# Fitting a minibinder around a methionine on an SCP2 domain

A methionine sits on a helix of our target, an SCP2 domain-containing protein from Mucorales, offering its flexible, oily side chain to a partner. Around it lie other hydrophobic residues, a lysine and a strand bearing an arginine. Facing this site is a 72-residue minibinder with three helices.

Target sequence: MSSESPQLVSNLLLPELERQLTEDQNLWPNVKGLFIVTVTKKKKAAAIWYLLLQGKDIMPLITSSEEDARSGVKGKIRTVKVQVDDADLLNFITGGMTGVKAYMTGKIKVRGDLLLAQRLEEVFEKLGGRERAIEFIKNNEQALAMTNKSKL

Starting binder: SEAEEAELVALEDKAMAKGLPAMSFLRFFAKLNEKYFPDDDDDDEIGEEDKERRFRLFQRDMRNYLLNFLAQ

Co-folded model of the target and the binder:
């Protein structure tokens, strides 16, 4: 509809990460949790993503649909609420910022079990590795630049 | 503040270089996070000013932890 809506890097990156999970079961992490990630842009909530991880035997789900995420839960699961700006999420996923530094500086804000939230770093590292995530972003950089008229 | 954030990052880097085990720091960090930001969606009694105050205390406690380690 509108290409003038804020372009979120997470809108490109998170579906790609789920695609990688769908194609390769070896990437499925040994982590159980429902991670509710609020992505902000300019200090305003811009998107909510649900990362449902249920161990190595159940396909992970990365979706913007709360209904799909919750309907996929098998059994009891811990929920962690995470808030992060879109640019900071990119730095975290590509390895430009460790989770600890992100937590210390408030770039990633966590409600609840921070040890479980820290397992997200494992997920992103295993999913595509830093190199694959950087490569994906660079391959889409031209499209992002064309929709974002800011020179920076 | 950005200066305080940069100090925290530098302190963490120095502590890791001096041998602070990453898991020990992360466990302390997790306990501190539970103290100031528990998993409680219905803490509407806590206003935005109080949430900011809690984060500053969180960072202060983190800074003190790192400084204490480095002083050993």
């Amino acid at each position: 509809m509108s290409s003038e809506s804020p372009q979120l890097v997470s809108n490109l990156l998170l579906p790609e990460l789920e695609r990688q999970l769908t194609e390769d079961q070896n990437l499925w992490p040994n982590v159980k949790g429902l991670f509710i990630v609020t992505v902000t842009k300019k200090k305003k909530a811009a998107a909510i993503w649900y990362l449902l991880l249920q161990g190595k035997d159940i396909m992970p789900l990365i979706t913007s649909s709360e209904e799909d995420a919750r309907s996929g839960v098998k059994g009891k699961i811990r929920t962690v609420k995470v808030q992060v700006d879109d640019a900071d999420l990119l730095n975290f996923i590509t390895g430009g910022m460790t989770g600890v530094k992100a937590y210390m500086t408030g770039k990633i804000k966590v409600r609840g079990d921070l040890l479980l939230a820290q397992r997200l770093e494992e997920v992103f590292e295993k999913l595509g590795g830093r190199e694959r995530a950087i490569e994906f972003i660079k391959n889409n950089e031209q499209a992002l630049a064309m929709t974002n008229k800011s020179k920076l | 503040s950005e200066a305080e954030e940069a100090e925290l990052v530098a302190l963490e880097d120095k502590a890791m270089a001096k041998g602070l085990p990453a898991m020990s720091f992360l466990r302390f960090f997790a306990k501190l996070n539970e103290k100031y930001f528990p998993d409680d969606d219905d803490d509407d009694e806590i206003g935005e000013e109080d949430k900011e105050r809690r984060f500053r205390l969180f960072q202060r406690d983190m800074r003190n932890y790192l400084l204490n380690f480095l002083a050993q």

The methionine is M104, the lysine K101 and the arginine R111. All structures and binding effects here are computed, and none has been checked by experiment. Each candidate is built from the best design so far, the incumbent, and compared with it.

## 1. Does L8N/F25Y/F55Y make this binder stickier to the target?

Result: No, it is predicted to be far less sticky. In the incumbent, L8 grazes target M104, F25 lies against V100 and M104, and F55 covers T105 and G106. The candidate cannot be placed reliably. Each change adds polarity to a hydrophobic contact, a plausible cost, but none can be blamed individually. The starting design stays.

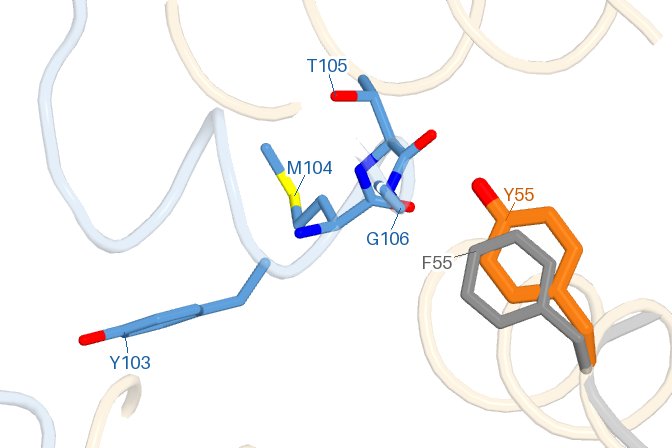
F55Y overlaid on the incumbent's pose near target Y103, M104, T105 and G106, with the old side chain gray, the new one orange and target residues blue. Dashes in these pictures mark polar contacts in a single prediction; the discussion ignores those that don't recur across predictions.

## 2. Would ordering D43L give me a better binder than I have now?

Result: No, a far worse one is predicted. The binder's loop residue D43 forms a salt bridge with target R111. Leucine has no charge to offer, which may explain why no dependable complex emerges. The change is dropped.

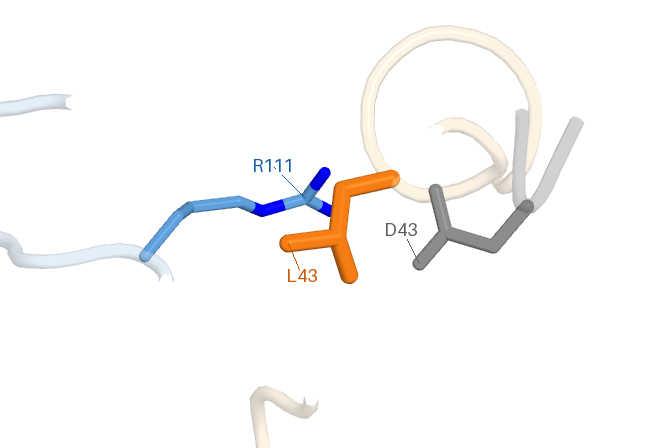
D43L overlaid on the incumbent's pose beside target R111.

## 3. V9E/D39Q/F55Y would impair recognition of the target. True?

Result: True, predicted recognition is impaired. Binder V9 originally meets target K101, D39 meets G112, and F55 meets T105 and G106. The new contacts are uncertain. F55Y again appears in a rejected candidate, but with companions that obscure its own effect.

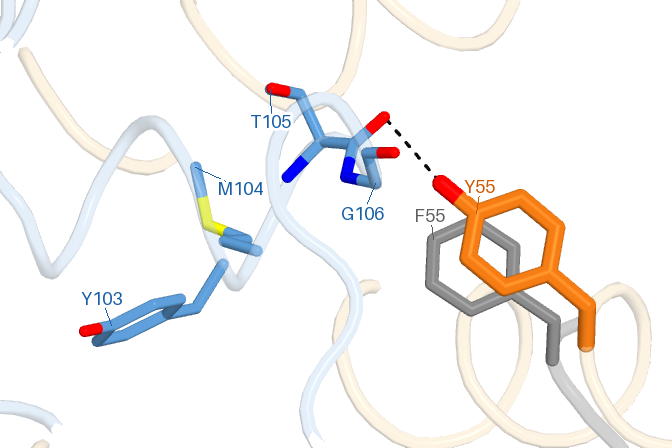
F55Y beside target Y103, M104, T105 and G106.

## 4. Does L8Q favour binding or disfavour it?

Result: It strongly disfavours modelled binding, so leucine stays. L8, on binder helix 1, only brushes target M104, yet with glutamine there is no convincing placement. So light a contact hardly explains the loss, though leucine may also support the binder's own fold.

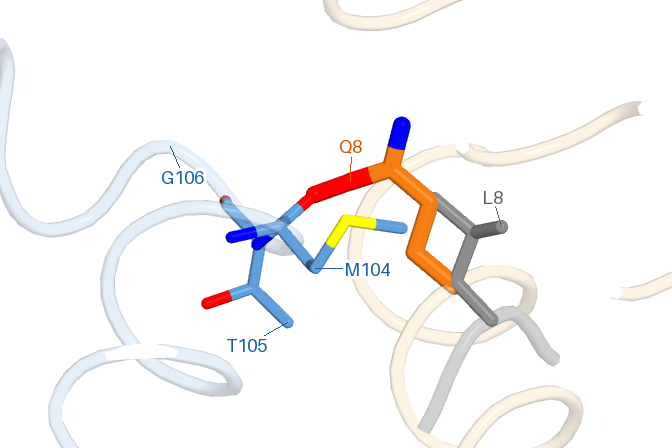
L8Q near target M104, T105 and G106.

## 5. Does D43N leave binding intact?

Result: No, it is expected to impair binding. Asparagine keeps roughly the shape of this loop aspartate but loses the charge that pairs with target R111, and the complex becomes uncertain. Together with the larger loss from D43L, this suggests that charge matters and polarity is only a partial substitute. D43 stays.

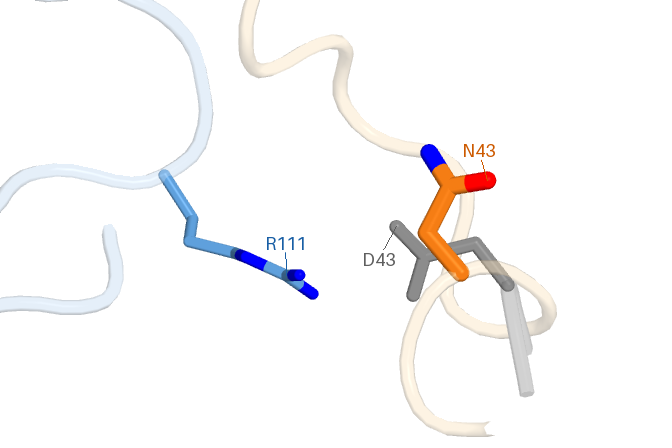
D43N overlaid on the incumbent's pose next to target R111.

## 6. Would A30E help or hurt the interaction with the target?

Result: Hurt, the prediction says. A30, on binder helix 2, nestles against target L115. The model cannot settle where glutamate would go, but a longer, charged side chain probably suits this oily spot poorly. The incumbent holds.

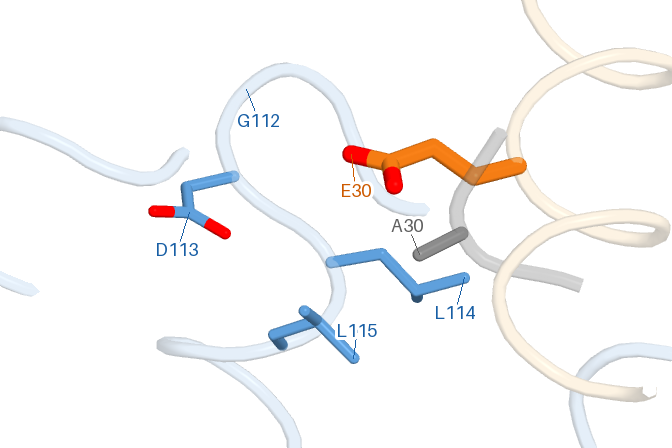
A30E beside target G112, D113, L114 and L115.

## 7. Does F29R make this binder stickier to the target?

Result: No, far less sticky in the model. From helix 2, binder F29 reaches a hydrophobic patch of target V100, Y103, M104 and L114. Arginine would presumably bury a charge there. The candidate has no trustworthy bound arrangement and is set aside.

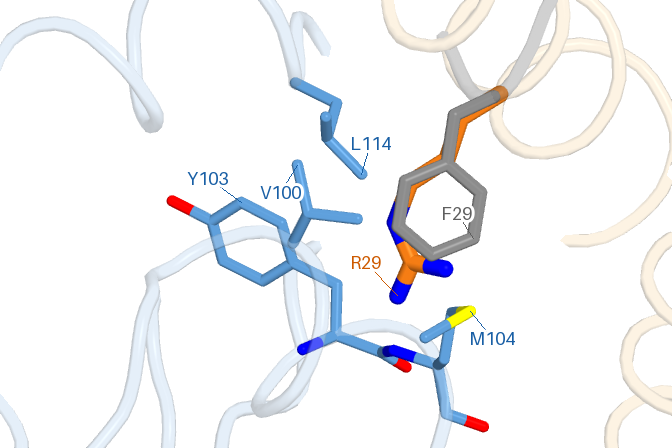
F29R overlaid on the incumbent's pose among target V100, Y103, M104 and L114.

## 8. Would ordering N33D give me a better binder than I have now?

Result: No, a worse binder is expected. N33, on binder helix 2, hydrogen-bonds to the target backbone at V110 and G112 and touches L114. Aspartate's contacts are unresolved, but its side chain cannot donate a hydrogen bond as the amide can, a likely handicap. N33 stays.

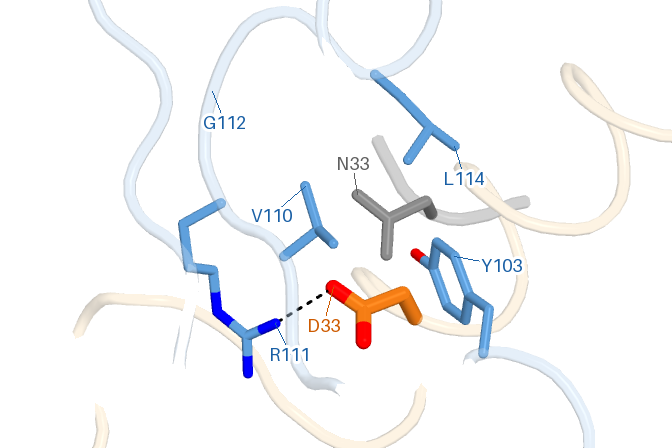
N33D near target Y103, V110, R111, G112 and L114.

## 9. D41Y would impair recognition of the target. True?

Result: Not true; predicted recognition stays about steady. Binder loop residue D41 scarcely reaches target R111, whereas tyrosine rests against it. Aromatic rings often pair well with arginine, but the added contact brings no clear gain, and the change is not kept.

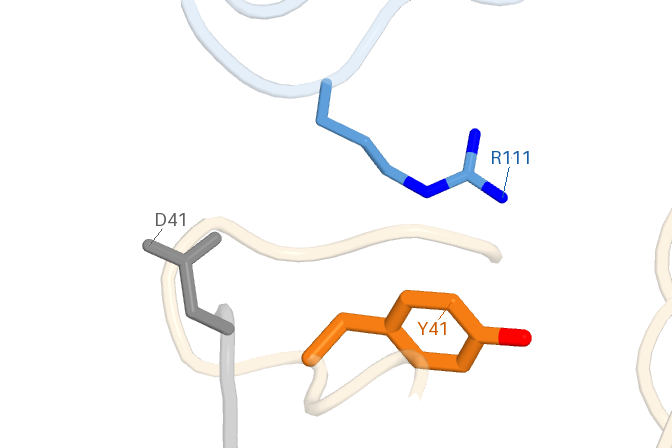
D41Y beside target R111, with the old binder overlaid on the new pose.

## 10. Does F29W favour binding or disfavour it?

Result: It disfavours predicted binding by a wide margin. Tryptophan keeps this helix 2 position aromatic, yet no reliable fit emerges. Alongside F29R, this suggests that the target patch around V100 and M104 suits phenylalanine's size as well as its nonpolar character. F29 stays.

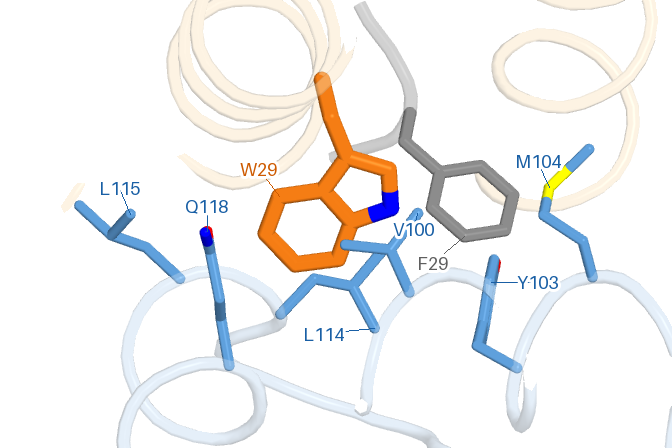
F29W among target V100, Y103, M104, L114, L115 and Q118.

## 11. Does D39E/D41E/F58M leave binding intact?

Result: Yes, and it greatly improves predicted binding. In the binder's loop, E39 touches target G112 as D39 did. D41 grazed target R111, and F58 on helix 3 grazed Y103, but neither replacement makes a consistent target contact at this stage.

The contacts therefore do not explain the gain. Longer acids or a flexible methionine might help the binder settle, but their effects cannot be separated. This candidate becomes the incumbent.

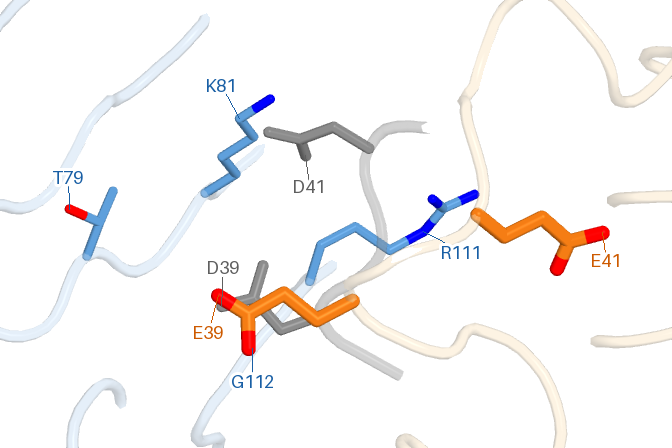
D39E and D41E near target T79, K81, R111 and G112.

## 12. Would A30L help or hurt the interaction with the target?

Result: Hurt, and badly, by prediction. Leucine seems a chemical match for target L115, which binder A30 touches, yet the candidate cannot be positioned with confidence. Since glutamate also loses here, helix 2 probably passes too close to allow a large side chain. Alanine stays.

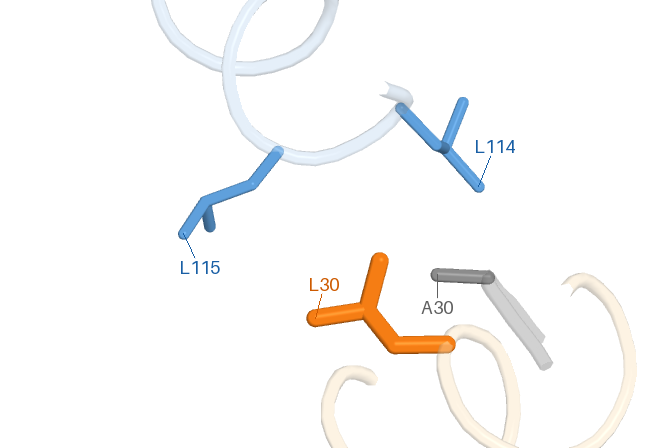
A30L facing target L114 and L115.

## 13. Does L8W/L26Y/F37D make this binder stickier to the target?

Result: No, it is computed to be far less sticky. In the current incumbent, L8 leans on target M104, L26 of helix 2 on V100 and Q118, and loop residue F37 on R111. No clear complex survives the changes. Crowding by larger rings or loss of the loop's phenylalanine could be responsible, and all are discarded.

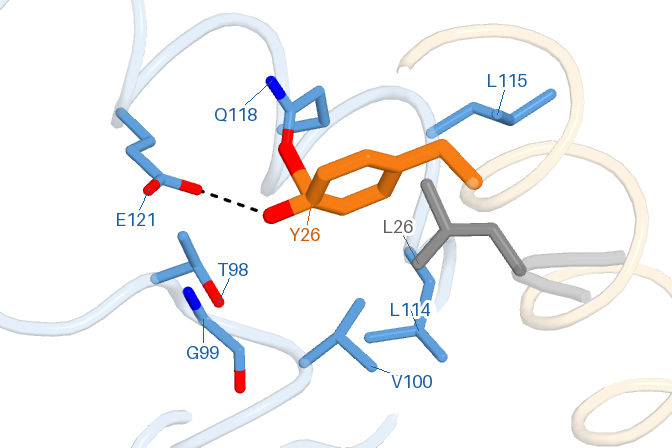
L26Y near target V100, L114, L115 and Q118.

## 14. Would ordering E5D give me a better binder than I have now?

Result: Yes, a better binder is predicted. On binder helix 1, both acids sit against target T105. Aspartate keeps the charge on a shorter, less mobile side chain, though the unchanged contact leaves the gain unexplained. E5D joins the incumbent.

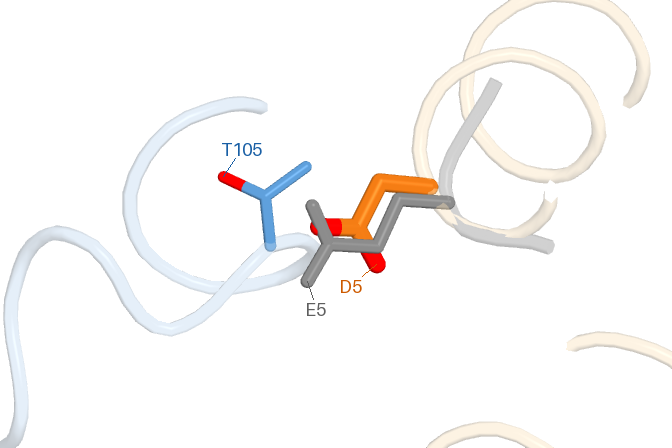
E5D beside target T105.

## 15. V9Q would impair recognition of the target. True?

Result: True, modelled recognition is severely impaired. V9, on binder helix 1, rests against target K101, and glutamine keeps that contact while also reaching T105. Its polar amide may be a poorer partner for lysine's hydrocarbon stem, despite the extra reach. Valine stays.

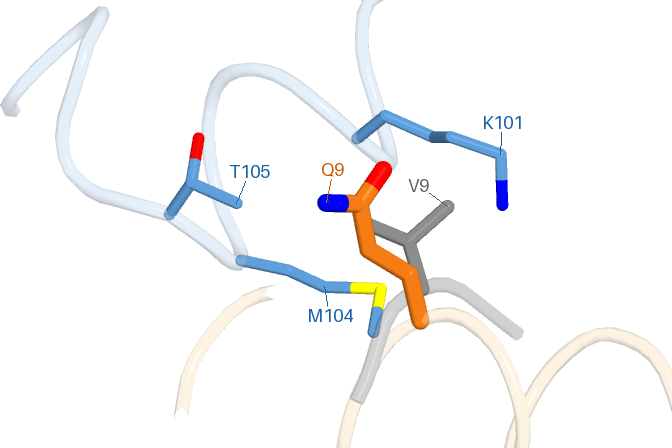
V9Q near target K101, M104 and T105.

## 16. Does V9A favour binding or disfavour it?

Result: It disfavours predicted binding. Alanine still touches target K101 but offers less nonpolar surface. With glutamine also losing, this binder position seems to prefer valine's compact hydrophobic bulk, and the incumbent is unchanged.

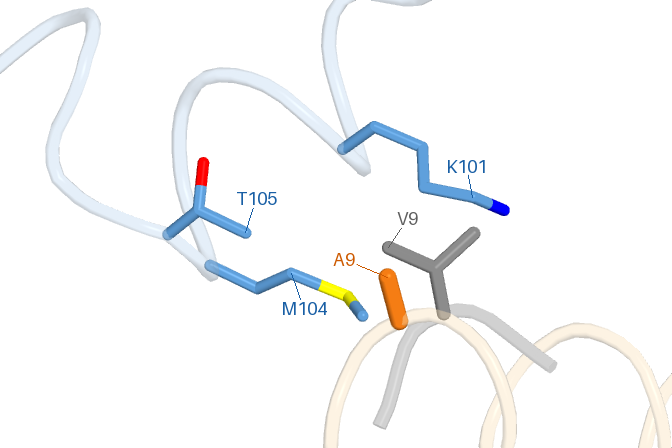
V9A near target K101, M104 and T105.

## 17. Does E12L leave binding intact?

Result: Yes, and it improves computed binding. E12, on binder helix 1, forms a salt bridge with target K101 and touches M104. Leucine gives up the bridge and lies against both V100 and M104, suggesting that hydrophobic cover is worth more here than the charge pair.

Contacts shift along helix 2 as well. Binder M23 gains target L115 and F25 loses M104, while L26 trades L115 for V100 and F29 trades Y103 for V100. The change is kept.

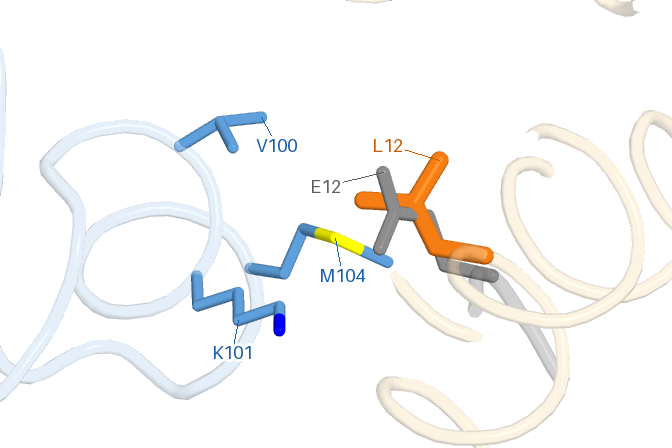
E12L beside target V100, K101 and M104.

## What this target wants

The best design overall is candidate 17, which carries E5D/E12L/D39E/D41E/F58M. It is predicted to bind far better than the start, with a confidently modelled interface.

Final binder: SEAEDAELVALLDKAMAKGLPAMSFLRFFAKLNEKYFPEDEDDDEIGEEDKERRFRLMQRDMRNYLLNFLAQ

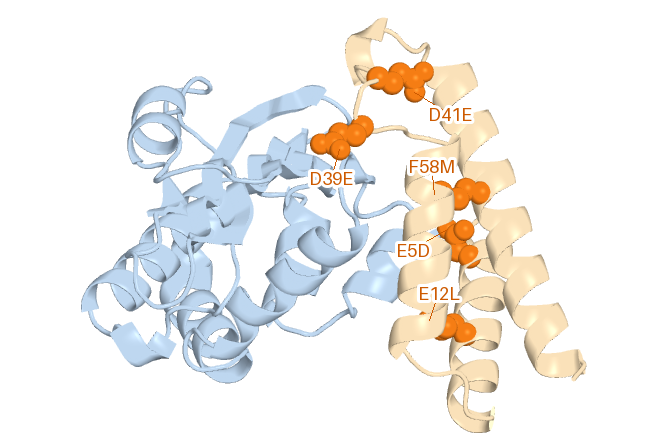
The final complex, with the target pale blue, the binder pale orange and side chains that differ from the start shown as orange spheres.

The predictions favour a closely fitted hydrophobic face over target V100, Y103 and M104, supplied by binder L8, L12, F25, L26, F29, M58 and M62, with F55 alongside on T105 and G106. Size appears to matter: among the residues tried, the binder does best with valine at 9, phenylalanine at 29, alanine at 30 and the shorter acid at 5.

Around that face, they favour specific polar partners. Binder N33 hydrogen-bonds to target Y103 and the V110 backbone, and does better as an amide than an acid. Binder position 43 prefers a negative charge for target R111, which E41 also pairs with in the final model. Binder D13 bridges to target K101 and Q59 bonds to the M104 backbone, though neither is varied here.

The models argue against added charge or bulk at binder positions 29 and 30, glutamine at 8 or 9, and a neutral residue at 43. Salt bridges deserve individual judgement: the predictions favour keeping the one from D43, but trading the one from E12 for a leucine against the target's methionine.